The target is the CSON012388 protein from Nematocera.

Target sequence: MTLDSMALAEKVQAKVHQEYKILAEFKMLQSESIPGLYLIPSAESSFAWFGVIFVRQGLYQDGIFRFLISIPQEFPNTSQPPTVIFQSQVYHPSICPFTGTMDISEAFPKYSSENHLWQIAKYIIYLFEYPDQGKTVNKEAFDAWTENNAEFMAKVKECVKLSIDKLYDPAPTEDKHYIKFDKYDNELHEPVLNEMKNYAEESL

Starting nanobody, numbered sequentially along the chain: QVQLVESGGGLVQPGGRLRLSCAASGFTFEDYSMQWYRQSPGTERELVAAIARFGGITDYGDSVKGRFTISRDNAKTTVYLEMNSLKPEDTATYYCSALYALLLYWGRGTQVTVSS

The two are predicted to dock like this:
């Protein structure tokens, strides 16, 4: 057995361990049964997760916002947290208007083995309920929140409406795990929940 | 096929003006934030200006604030950079970029030279 053969075996085992850790994160998220928030790993890469949040209460109520979670390629051997990136246009003090990135650093300044994606999921919900409690990365939105609440509410209502208007747009990707909605369904979240369950079962 | 094509560069005297344009195709333009970057030989590419997907929100590098204005026309799928009070240190290749979540595209650049 050569040193090159041993190095290759170690790389393969590290990759398998990494994939298992990502699957474990998904199963933990599934078991938390977080209402209104759904995440499904991309069929093309387990490091990119397609997300949808159905905002149930608060200023963003009835919004259906699409996002991505991007897991660092060095996971779990990094202190860099996963990145939350909104594909929907969301007017929010903690969401960058240029990149769509939600800043989660108030809750996750460093990422360790004690941190899990389901905690990030709950934090996303929290920031939609309390939009002033996260780190401000959209100053215009924060200033409107504090000094011109009528303007803030109007722009929030606009982005909520836009999220619904774009819900049935053609998928921007060929990935089979991209979350799609059928405009003839009476219920929006149950098909997404079933897709998450199917992913978990296929991984067993 | 995604394309970003910059135009409007050239040679101009200090204190002069230029208007750069970036014509975009191959993607849903209104879903993307748009940026202008610049780079001189031997330096890092630096952000000049950015315009968000919605709300008219803009941002500028410190060295160009008050002199440059970014704008977009979604109907023409074009982003603009109005450059006023040009200085020799503004000499660079200017690049247009388009960002949507993790998708980032670059143009080929247009040369701006400011010299007397």
């Amino acid at each position: 057995m050569t040193l090159d053969s041993m190095a290759l075996a170690e790389k393969v085992q590290a990759k398998v361990h990494q994939e298992y850790k990502i699957l474990a994160e998904f199963k933990m998220l599934q078991s938390e049964s977080i209402p209104g928030l759904y995440l499904i790993p991309s069929a093309e890469s387990s490091f990119a997760w397609f997300g949808v949040i159905f905002v149930r209460q608060g200023l963003y109520q009835d919004g259906i916002f699409r996002f991505l979670i991007s897991i660092p390629q060095e996971f779990p051997n990094t202190s860099q947290p996963p990145t939350v990136i909104f594909q929907s246009q969301v007017y929010h003090p903690s969401i960058c208007p240029f990149t769509g990135t939600m800043d989660i650093s108030e809750a996750f300044p460093k990422y360790s083995s004690e941190n899990h994606l389901w905690q990030i999921a709950k934090y996303i919900i929290y920031l939609f309920e309390y939009p002033d409690q996260g780190k401000t990365v959209n100053k215009e939105a924060f200033d409107a929140w504090t000094e011109n609440n009528a303007e803030f509410m109007a722009k929030v209502k606009e982005c909520v409406k836009l999220s619904i208007d774009k819900l049935y747009d053609p998928a921007p990707t060929e990935d089979k795990h991209y979350i799609k909605f059928d405009k003839y369904d009476n219920e929006l979240h149950e098909p997404v929940l079933n897709e998450m369950k199917n992913y978990a079962e296929e991984s067993l | 096929q995604v394309q970003l094509v910059e135009s409007g560069g050239g040679l101009v005297q200090p204190g002069g003006r230029l208007r750069l344009s970036c014509a975009a195709s191959g993607f849903t333009f209104e879903d993307y934030s748009m940026q202008w970057y610049r780079q001189s030989p031997g330096t890092e590419r630096e952000l000049v200006a950015a315009i968000a997907r919605f709300g008219g929100i803009t941002d500028y590098g410190d060295s160009v604030k008050g002199r440059f204005t970014i704008s977009r026309d979604n109907a023409k799928t074009t982003v603009y950079l109005e450059m006023n009070s040009l200085k020799p240190e503004d000499t660079a290749t200017y690049y247009c970029s388009a960002l949507y979540a993790l998708l980032l595209y670059w143009g080929r650049g247009t040369q701006v030279t400011v010299s007397s």

All structures and binding effects described here are inferred by computation, and none has been measured.

The first design makes the change F54H in the binder's CDR2, where the phenylalanine lies against target loop residues Q89 and Y91. It is expected to be a weaker binder than the starting sequence, which remains the reference. Histidine keeps Q89 but loses Y91, probably because its smaller, more polar ring covers this surface less well.

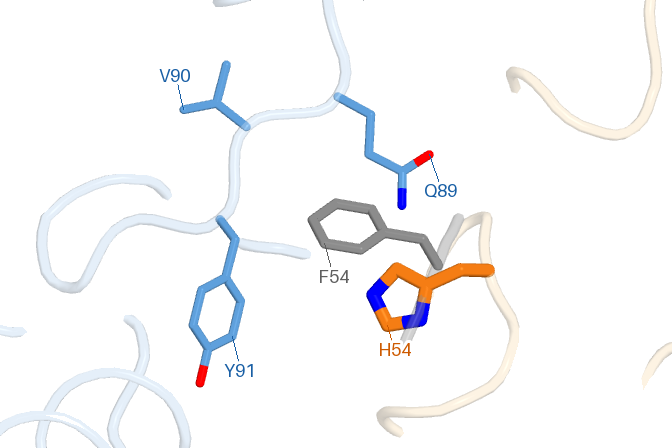
F54H near target Q89, V90 and Y91, with the old side chain in gray, the new one in orange and the target's residues in blue. The close-ups each come from a single predicted structure, whose polar contacts are dashed; the text counts only contacts that most of the models share.

Also in CDR2, I57Y replaces an isoleucine that rests on target P97. This design is expected to be a stronger binder and becomes the reference. Tyrosine keeps P97, adds target F98, and reaches N138 and E140, hydrogen bonding to both. It likely suits the site because its ring covers a hydrophobic loop while its hydroxyl meets polar neighbors. Elsewhere, binder Y100 gains target P172, and binder R53 stops resting against Q89.

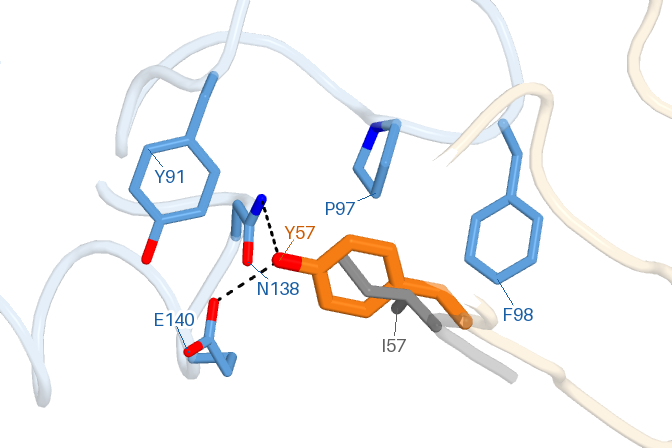
I57Y with target Y91, P97, F98, N138 and E140.

The next design pairs F54L with L102Y. In the reference, F54 touches target Q89, Y91 and P97, while L102 in CDR3 lies on the strand residues L68, S70 and I85. A far weaker binder is expected, and both changes are dropped. L54 retains only Q89, Y102 shifts to target F50 and L68, and binder D31 comes near the like-charged target D169. Lost packing may outweigh the small gains nearby, but this design cannot divide the blame.

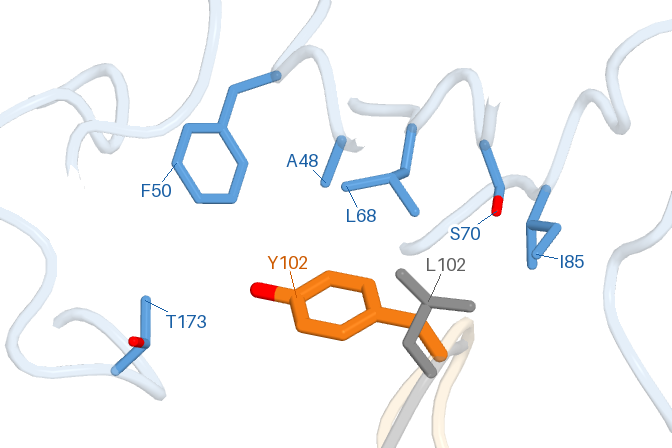
L102Y among target F50, L68, S70 and I85.

S33R alters a CDR1 serine that sits against target F98 and hydrogen bonds to its backbone. The design is expected to be a much weaker binder. The nanobody can no longer be placed reliably on the target, so new contacts are unknown. Arginine is plausibly too long for so close an approach.

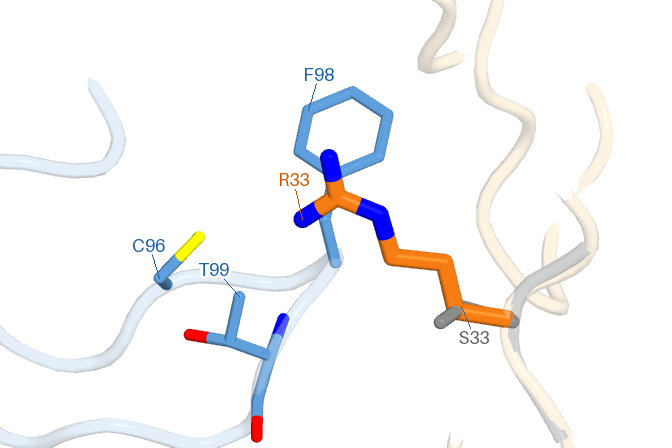
S33R laid onto the earlier design's pose, beside target C96, F98 and T99.

D31N and D59E come together. Binder D31 in CDR1 forms a salt bridge with K166 on a target helix, and D59 in CDR2 touches target F98. Again a far weaker binder is expected. N31 offers K166 only a neutral hydrogen bond, E59 still touches F98, and binder Y100 loses P172. Giving up the charge pair is a likely cost, though the longer acid at 59 may contribute.

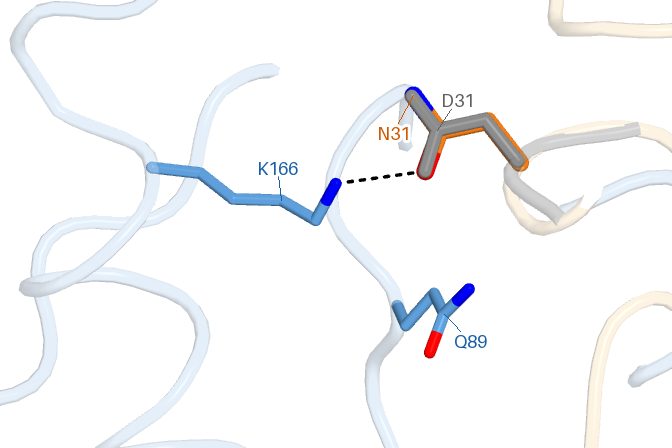
D31N with target Q89 and K166.

S33T returns to the serine that meets the ring and backbone of target F98. This design is expected to be a stronger binder, so it is the new reference. Threonine preserves both interactions, although binder E30 loses a backbone hydrogen bond to target Q89. The contacts do not explain the gain. Perhaps the added methyl fills a little space where arginine could not fit.

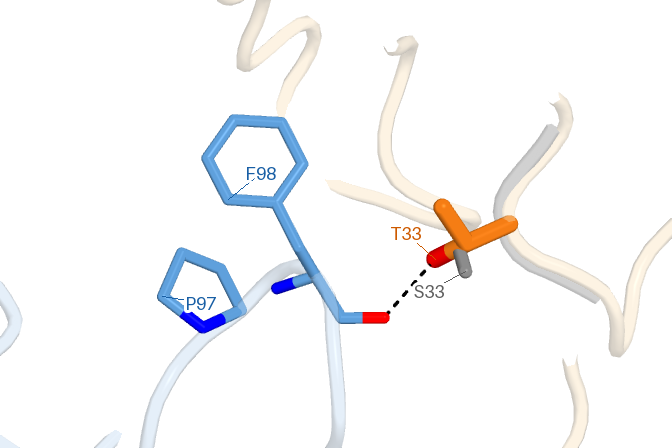
S33T beside target P97 and F98.

Next come R53S and A101V. Binder R53 in CDR2 hydrogen bonds to the backbone of target F86, Q87 and S88, while A101 in CDR3 only grazes L68, I85, Q87 and T99. Together they are expected to give a stronger binder, and both pass into the reference. S53 hydrogen bonds to target Q89, and V101 settles against L68, I85 and Q87. Binder F54 gains V90 and Y100 gains a hydrogen bond to Q87, while L102 loses S70. Valine may fill the hydrophobic strand surface better, and serine may let CDR2 reseat, but neither can be credited alone.

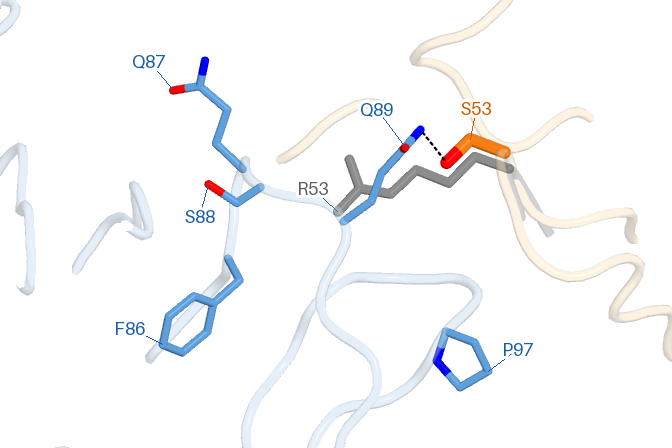
R53S with target F86, Q87, S88, Q89 and P97.

L102K puts a charge in place of the leucine resting on target L68 and I85. It is expected to bind about as well as the reference and is not kept. Lysine holds both contacts and adds a hydrogen bond to target S70. Its hydrocarbon stem apparently substitutes for leucine, with the new bond perhaps just repaying the cost of partly shielding a charge from water.

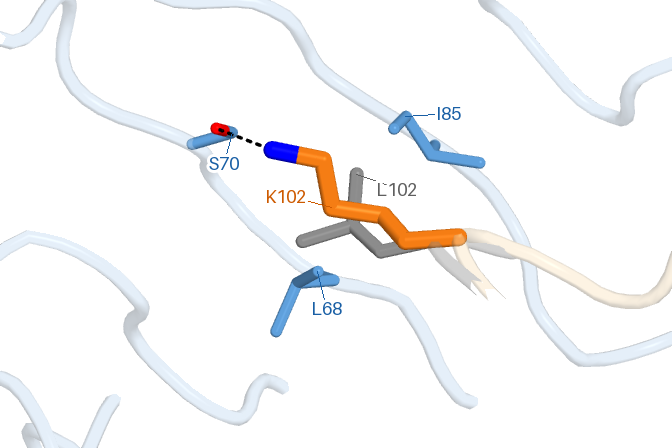
L102K with target L68, S70 and I85.

S53N and V101E change the serine bonded to target Q89 and the valine lying on L68, I85 and Q87. This design is expected to be a far weaker binder. N53 touches Q89 without the hydrogen bond, and E101 bonds to Q87 but leaves L68 and I85. Binder Y100 also loses Q87, and L102 loses L68. A carboxylate beside a hydrophobic patch could unsettle CDR3, although the effect of N53 cannot be separated.

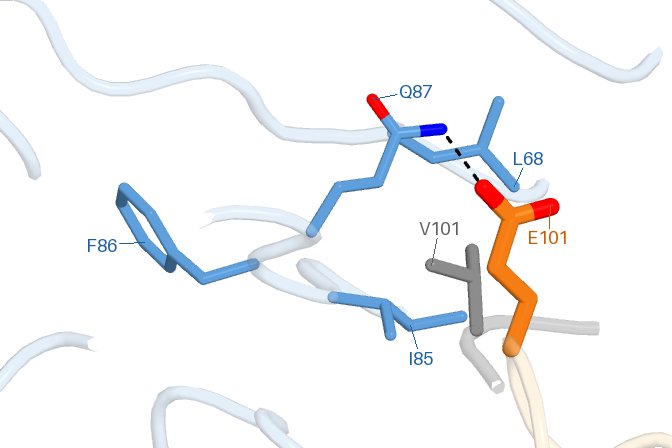
V101E near target L68, I85, F86 and Q87.

F54L is now made alone, at a ring that spans target Q89, V90 and P97. The expectation is a much weaker binder. Leucine reaches only Q89, as histidine did. Hydrophobicity alone therefore seems insufficient, and the site probably needs the broad, nonpolar face of phenylalanine. This change could also account for the earlier result with L102Y.

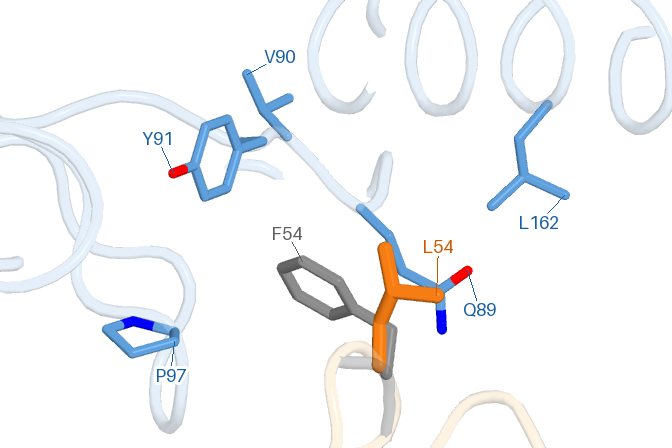
F54L with target Q89, V90, Y91, P97 and L162.

Y57E replaces the tyrosine that covers target P97 and F98 and hydrogen bonds to N138 and E140. The design is expected to be a weaker binder. Glutamate still touches P97 and F98, but forms neither bond and brings its negative charge close to E140. Binder F54 also loses P97. Repulsion and the missing ring probably both matter.

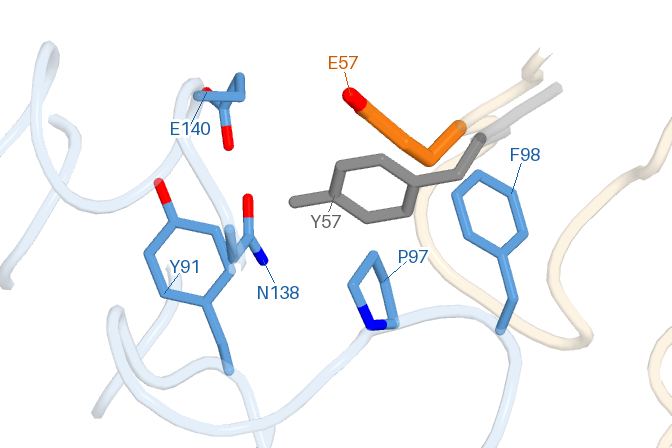
Y57E with target Y91, P97, F98, N138 and E140.

Y57R and Y100R exchange two tyrosines for arginines. Y57 spans target P97, F98, N138 and E140, and Y100 in CDR3 bonds to Q87 and lies against it and P172. A far weaker binder is expected. R57 touches F98 and E140 and bonds to N138, but both it and binder F54 lose P97. R100 merely touches Q87. Placing a positive charge near E140 does not seem to make up for the two lost rings, whose separate shares are unknown.

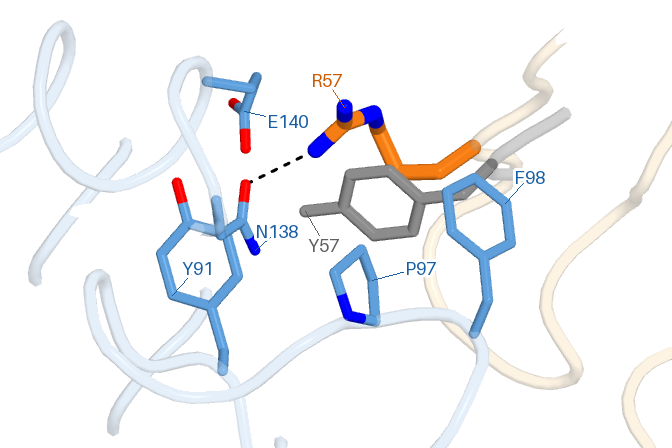
Y57R with target Y91, P97, F98, N138 and E140.

I51P changes a CDR2 residue that only brushes target F98. It is expected to be a much weaker binder. No dependable binding arrangement emerges, and so slight a contact hardly explains that. Proline removes a backbone NH and restricts the chain, so it may distort the strand supporting CDR2.

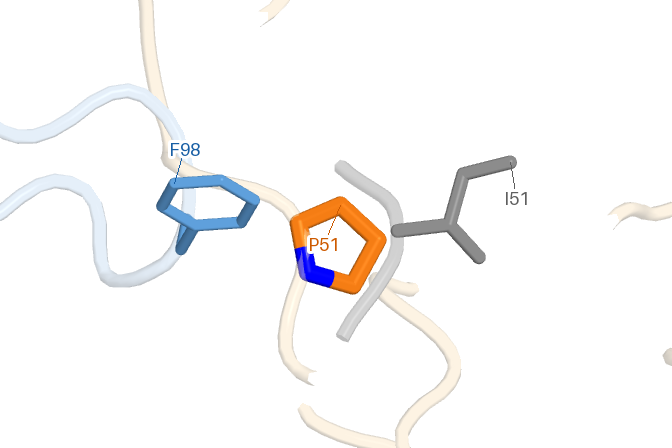
I51P laid onto the earlier design's pose, near target F98.

Y57L and Y100G revisit the tyrosines, one reaching from target P97 and F98 to N138 and E140, the other touching Q87 and P172. This design, too, is expected to be a far weaker binder. Its position on the target is uncertain. Neither replacement has a ring or hydroxyl, and glycine may loosen CDR3, so either or both could be responsible.

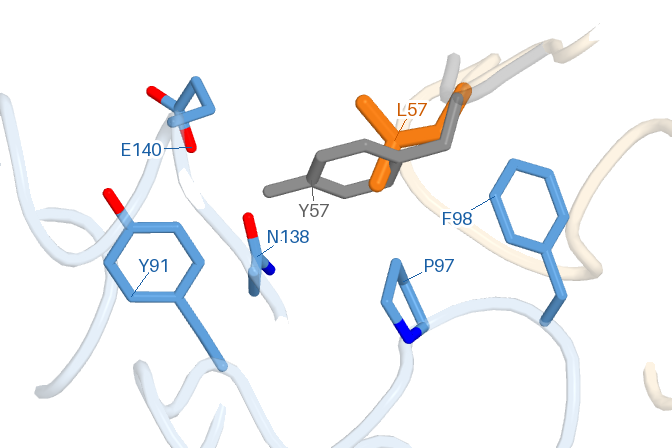
Y57L laid onto the earlier design's pose, with target Y91, P97, F98, N138 and E140.

L103F enlarges a CDR3 residue with no consistent target contact. Binding is expected to stay about the same, and the reference stands. The ring only skims target P172, probably too lightly to matter.

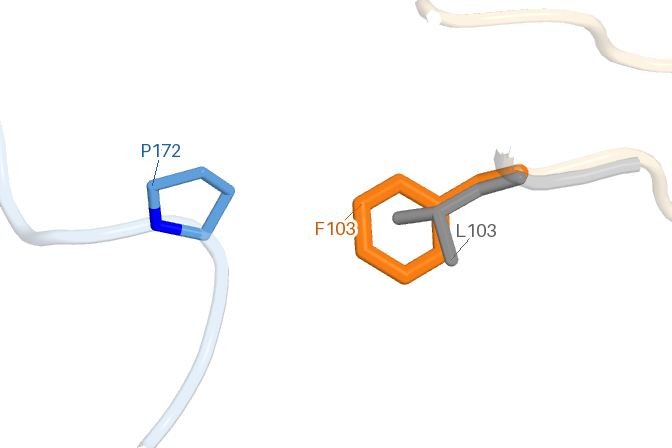
L103F near target P172.

The best design overall carries S33T, R53S, I57Y and A101V. It is expected to be a far stronger binder than the start, and its interface is predicted with confidence.

Final sequence: QVQLVESGGGLVQPGGRLRLSCAASGFTFEDYTMQWYRQSPGTERELVAAIASFGGYTDYGDSVKGRFTISRDNAKTTVYLEMNSLKPEDTATYYCSALYVLLLYWGRGTQVTVSS

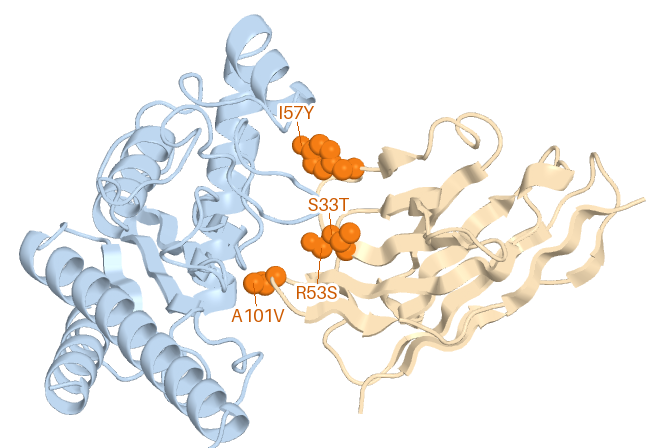
The final complex, with the target in pale blue, the binder in pale orange and side chains that differ from the start as orange spheres.

The predictions favor a binder that surrounds the target's P97 and F98 loop. Binder position 33 suits a small hydroxyl side chain, preferably threonine, bonded to the F98 backbone. Position 54 favors phenylalanine across target Q89, V90 and P97, and position 57 favors tyrosine, which joins ring packing to hydrogen bonds with N138 and E140.

With less certainty, since these positions changed only in pairs, the predictions favor binder D31 opposite target K166, S53 beside Q89, Y100 against Q87 and P172, and V101 on the hydrophobic L68 and I85. Position 102 accepts leucine or lysine, and 103 leucine or phenylalanine. The predictions argue against arginine at 33, proline at 51, histidine or leucine at 54, an acid at 57 and probably at 101, and giving up the interface tyrosines.